Scientist: How does a binder cover a patch of aromatic side chains while also accommodating the arginines around it? That is the problem posed by this site on a 4'-phosphopantetheinyl transferase domain-containing protein from Saccharomycetales.

The target sequence is: MKFPVVVGLGVDITRISRFSRLLSRPDSARFLQRVLHPTENDKFNRLELSSRPQFVAGCWAAKEAVFKTLDAEDQKVFSFNSWSRRTVGQKPEIVNDAHLDKFLLSISHDDDILVATVLRQRLIET

The starting minibinder, 85 residues long, is: MSFAKEYGKRITYGIVKDAFEDDLDKEDAKETILSLSDIFGNEELFEEIADESVEVYEKNKGKISREEFLEKVKKIVDRVFEKYS

Colleague: All the structures and binding effects here come from computational prediction, with none measured at the bench. The binder presents two helices. Its Y7, I11, I39 and F40 gather around target W60, while its D18, D22 and E31 pair with target arginines.

Scientist: Each mutant is compared with the parent sequence, the best binder so far. What happens with Y7→K and L24→G?

Colleague: Y7, in the first helix, lies against target W60, E64 and F80 and hydrogen-bonds to E64. L24, in the loop, rests on target R30. Computed binding goes down, and the mutant has no reliable placement. Both replacements remove hydrophobic surface, so either could be responsible.

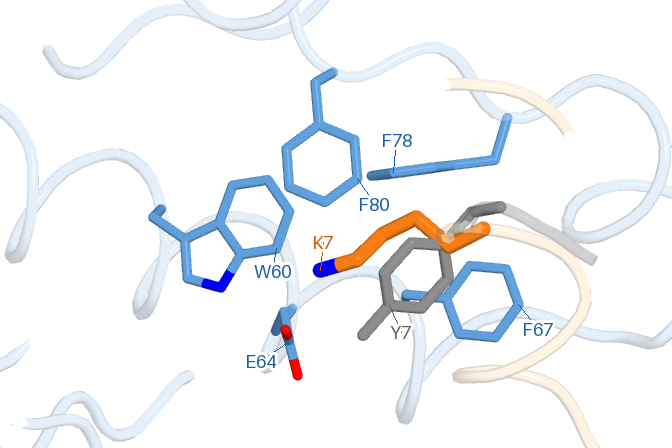
Y7→K on the parent's pose near target W60, E64 and F80, with the old side chain gray, the new one orange and target residues blue. Each close-up shows one of several predicted models, with close polar atoms joined by dashes; a bond that most other predictions lack is treated as absent in the text.

Scientist: And I11→Y, one helical turn beyond Y7?

Colleague: I11 sits against target W60. Computed binding goes down sharply. No dependable pose emerges, so it is only a guess that the larger ring crowds this spot.

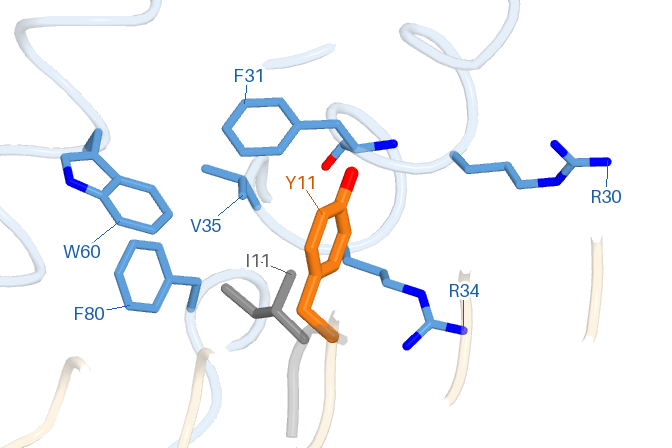
I11→Y beside target F31, R34, W60 and F80.

Scientist: What about I15→V with D18→E, further along that helix?

Colleague: I15 contacts target R30, and D18 forms a salt bridge with target R34. Computed binding goes far down, leaving the binder's position uncertain. Both replacements preserve chemical character, which suggests that side-chain length matters at one or both positions.

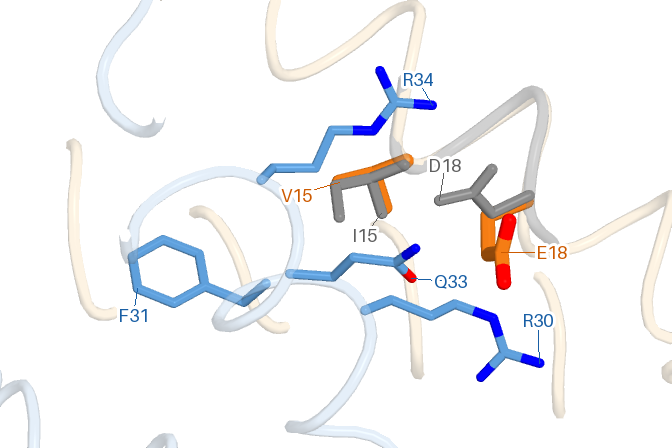
I15→V and D18→E on the parent's pose, near target R30 and R34.

Scientist: How do Y7→F and T32→D fare together?

Colleague: Y7 has its hydrogen bond to target E64, and T32, in the second helix, has one to target D27. Computed binding goes up, and this becomes the parent sequence. F7 nestles among target W60, K63, E64, F67, F78 and F80. D32 sits near the like-charged D27 but bridges to target R30, which lets go of binder D22. The gain could come from the ring's packing, the new charge pair or both.

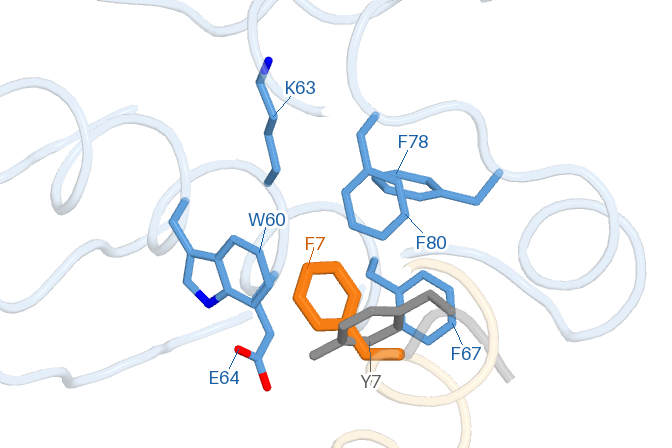
Y7→F among target W60, E64, F67, F78 and F80.

Scientist: What does L34→Q do in the second helix?

Colleague: L34 only grazes target R25. Computed binding holds about level, so the parent stays. Glutamine also just brushes R25, probably leaving little to gain or lose.

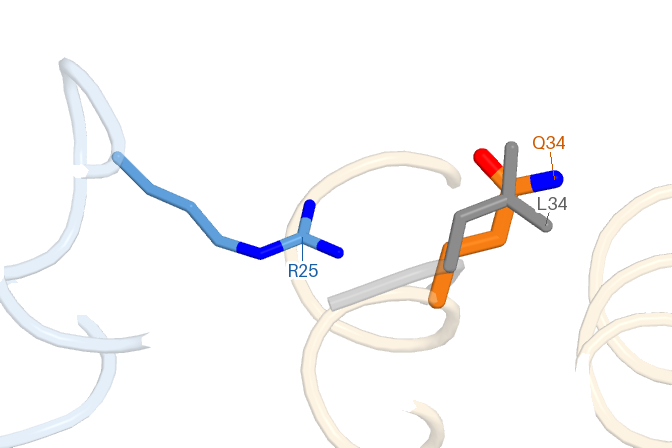
L34→Q beside target R25.

Scientist: And F40→V, further along the same helix?

Colleague: F40 leans on target W60. With valine, computed binding goes down. It makes no lasting contact with the target, presumably being too short to reach the tryptophan.

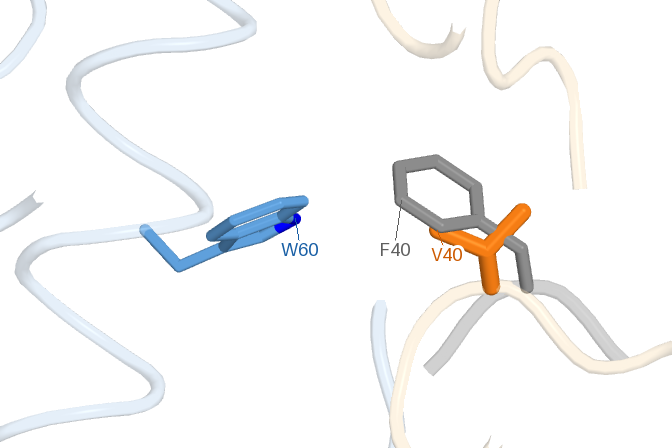
F40→V near target W60.

Scientist: What about F40→Y?

Colleague: Starting from that same contact with target W60, computed binding goes up, and Y40 is carried forward. It hydrogen-bonds to W60, so it plausibly helps by adding a polar tip while keeping the ring's reach. Elsewhere, binder D28 gains a salt bridge to target R30, and binder D18 loses its bridge to target R34.

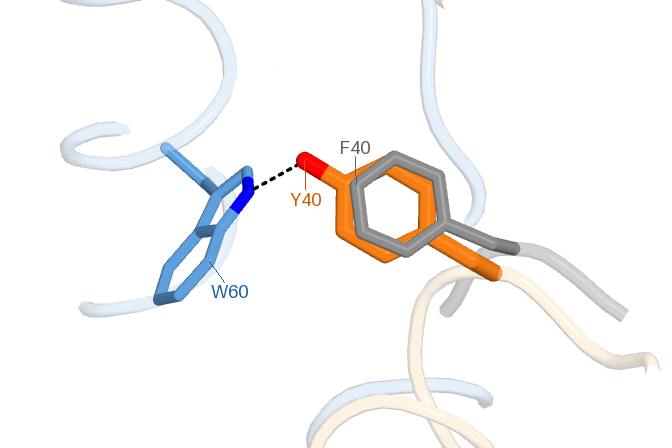
F40→Y near target W60.

Scientist: Suppose F7→Y restores the original tyrosine, alongside G14→N.

Colleague: F7 occupies the target's aromatic cluster around W60 and F80, while G14 has no persistent partner. Computed binding goes up, and both replacements join the parent sequence. Y7 now lies on target F67 and K68, and N14 hydrogen-bonds to the backbone of target Q75. Binder R10 also bonds to Q75, and binder I11 gains target E64 and F67. The first helix seems to settle differently, though neither replacement can be credited alone.

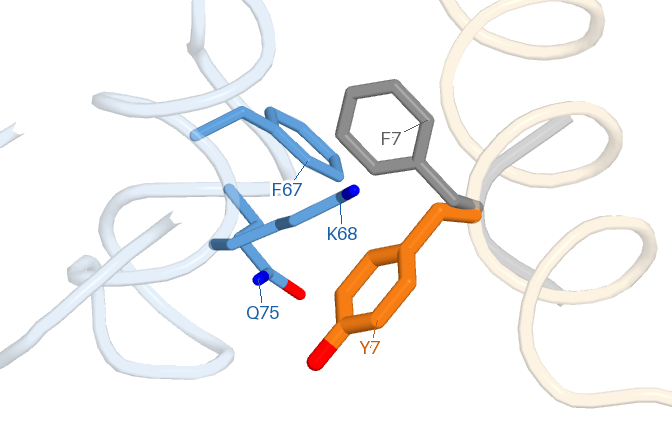
F7→Y near target F67, K68 and Q75, with the old binder laid onto the new pose.

Scientist: Back in the loop, what follows from L24→Y?

Colleague: L24 still rests on target R30. Computed binding goes down steeply. Tyrosine finds no stable contact, and the salt bridge from binder D22 to target R34 disappears, as does a backbone hydrogen bond between binder D28 and R30. Leucine may be the size that fits along the arginine and keeps its neighbors in place.

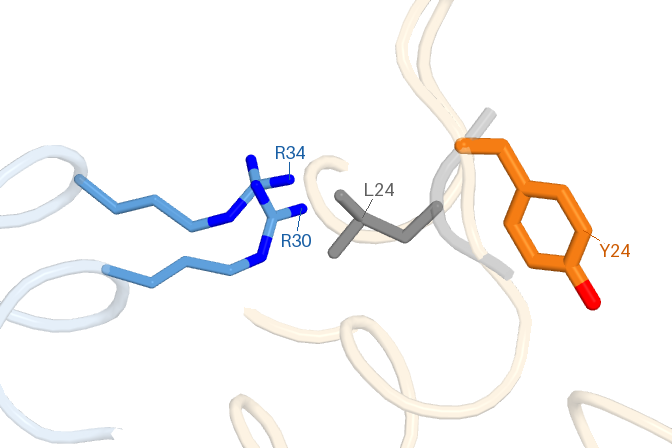
L24→Y near target R30 and R34.

Scientist: And Y7→F combined with I11→Y?

Colleague: Y7 touches target F67 and K68, and I11 touches target W60, E64, F67 and F80. The pair sends computed binding down. F7 returns to the aromatic cluster, Y11 reaches target F31, R34 and V35, and binder R10 and N14 lose their bonds to target Q75. Given its earlier result alone, Y11 is a reasonable suspect, but F7 may contribute.

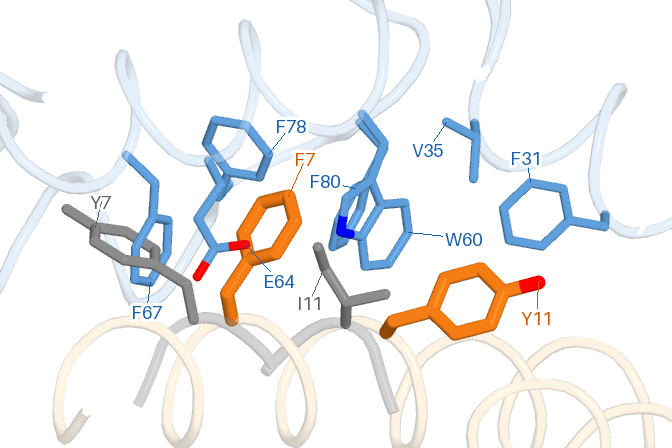
Y7→F and I11→Y near target F31, W60 and F67, with the old binder laid onto the new pose.

Scientist: What does D22→K do?

Colleague: D22, late in the first helix, pairs with target R34. Computed binding goes down a long way. Lysine hardly reaches R34, and the likely cost is exchanging an attraction for a repulsion.

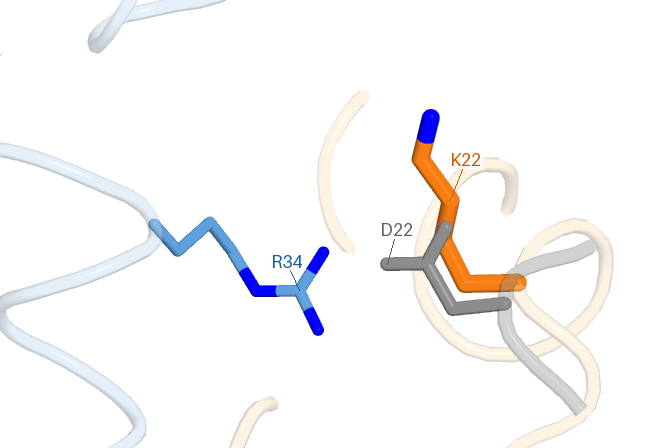
D22→K beside target R34.

Scientist: How about N14→F with Y40→T?

Colleague: N14 bonds to the backbone of target Q75. In this parent, Y40 lies against target W60 and E64 and hydrogen-bonds to E64. Computed binding goes down heavily. F14 finds target K76 and F78, while T40 holds on to nothing. The new packing apparently cannot repay the losses at the two positions.

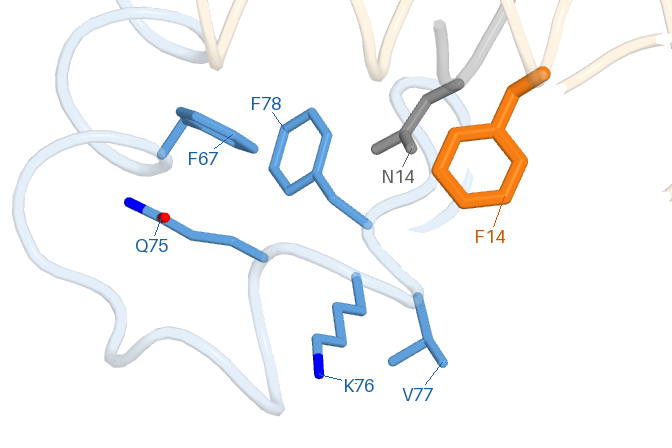
N14→F near target Q75, K76 and F78.

Scientist: In the second helix, what comes of E31→N and S35→Q?

Colleague: E31 sits against the like-charged target D27, and S35 touches target F31. Computed binding is essentially unchanged, and neither replacement is kept. Both new amides hydrogen-bond to D27, but binder L34 and S37 lose their bonds to target R25, so the changes may cancel.

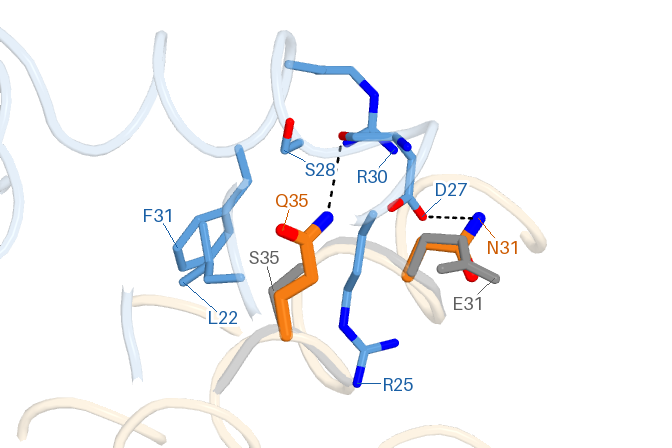
E31→N and S35→Q near target R25, D27 and F31.

Scientist: And if S35→Q comes with A4→N instead?

Colleague: S35 has that contact with target F31, while A4, early in the first helix, has no regular partner. Here computed binding goes down. N4 meets target K68, and Q35 lies on target R25 and F31. Binder Y7 leaves K68 and gains target W60, and binder R10 loses its bond to target Q75, suggesting a disturbed first helix.

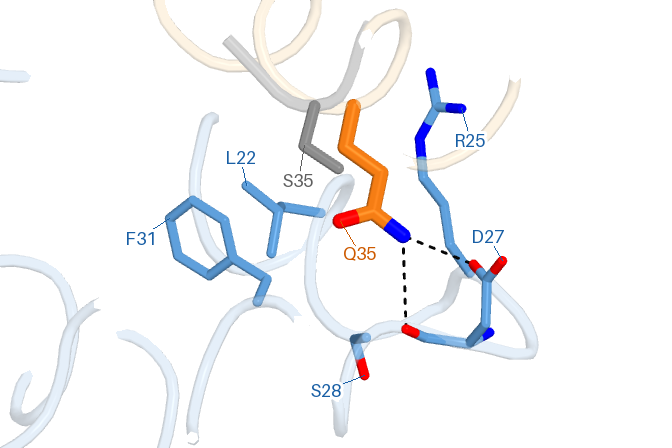
S35→Q near target R25, D27 and F31.

Scientist: What does A4→N do alone?

Colleague: The alanine has no steady contact to lose, yet computed binding goes down. N4 merely skims target E64 and K68, which does not explain the drop. This replacement could, however, account for the previous mutant's result.

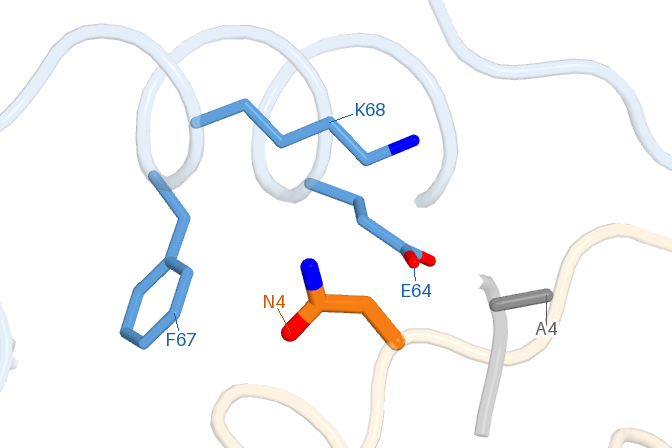
A4→N near target E64, F67 and K68.

Scientist: What about D18→V together with Y40→K?

Colleague: D18 now only brushes target R34 and F78, whereas Y40 engages target W60 and E64. Computed binding goes far down, and no trustworthy arrangement is predicted. Losing the ring could matter, as could making the binder more positive against an arginine-rich site.

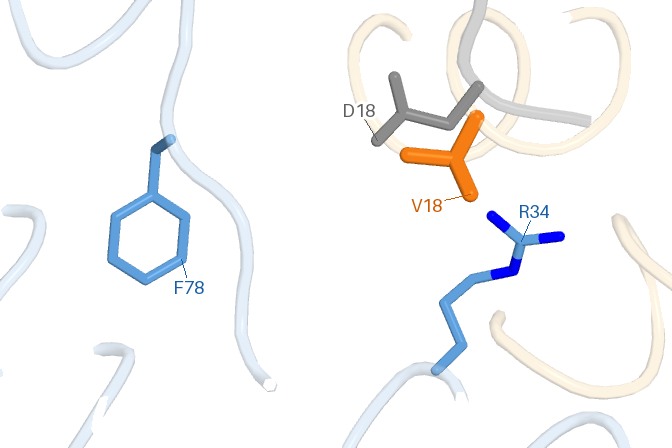
D18→V on the parent's pose, near target R34 and F78.

Scientist: And R10→K in the first helix?

Colleague: R10 lies along target F67 and hydrogen-bonds to target Q75. Computed binding stays about where it is, and the parent keeps arginine. Lysine makes both contacts too, so either long, basic side chain seems to serve.

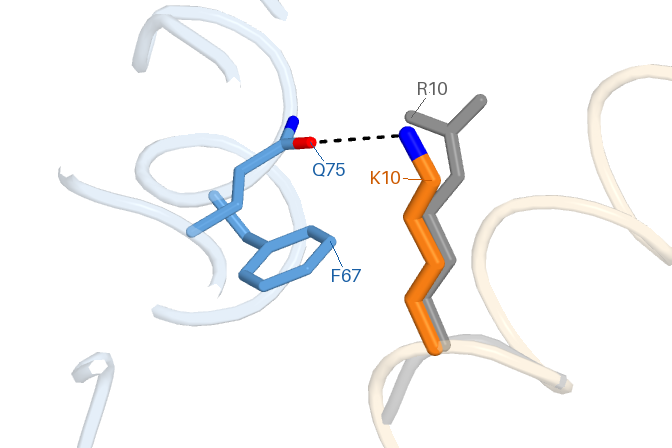
R10→K beside target F67 and Q75.

Scientist: What happens with D18→K?

Colleague: D18 has just those glancing contacts with target R34 and F78, but computed binding goes down sharply. K18 scarcely meets target R34 and S79, and the second helix loses contacts with target R21, R25 and F31. Charges act at a distance, so repulsion from R34 is plausible even without close contact.

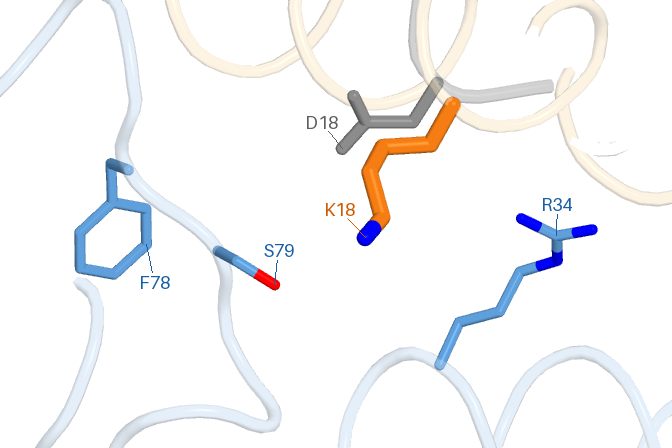
D18→K near target R34, F78 and S79.

Scientist: How does Y7→F fare with L34→Y?

Colleague: Y7 rests on target F67 and K68, and L34 has a backbone hydrogen bond with target R25. Down goes computed binding. F7 re-enters the aromatic cluster, and Y34 only grazes R25. Binder R10 loses its bond to target Q75, and binder I11 loses target E64 and F67. F7 may favor a seating that suits this parent less well, although it is never changed alone.

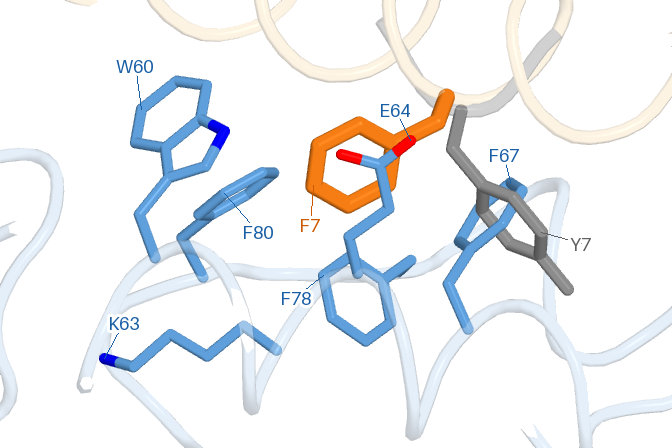
Y7→F among target W60, F67 and F80, with the old binder laid onto the new pose.

Scientist: Which design comes out best overall?

Colleague: The one carrying G14→N, T32→D and F40→Y, with position 7 back at tyrosine. Its computed binding is far above the starting design's, and its interface is confidently predicted.

Its sequence is: MSFAKEYGKRITYNIVKDAFEDDLDKEDAKEDILSLSDIYGNEELFEEIADESVEVYEKNKGKISREEFLEKVKKIVDRVFEKYS

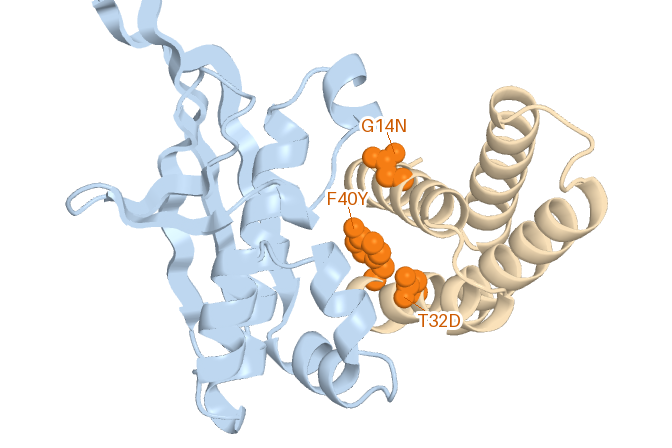
The final complex, with the target pale blue, the binder pale orange and the side chains that differ from the start as orange spheres.

Scientist: So what does this target want from a binder?

Colleague: The predictions favor a hydrophobic center, with binder I11, L36 and I39 around target W60. At binder position 40 they prefer tyrosine, whose ring reaches W60 and whose hydroxyl can bond to target E64. Along the first helix, they favor Y7 on target F67 and K68 in combination with N14 bonding to target Q75, plus arginine or lysine at position 10.

Toward the target's arginines, the favored design places acids: binder D22 at R34, D28 at R30, D32 between those two, and D38 at R21 and R25. Binder L24 adds packing against R30. The case for D28, L36, D38 and I39 rests on modelled contacts alone, and D32 arrives with another replacement.

The predictions argue against lysine at binder positions 18 and 22, tyrosine at 11 and 24, a short side chain at 40 and asparagine at 4. Extra hydrogen bonds at the edge bring no predicted gain where existing ones are lost in exchange.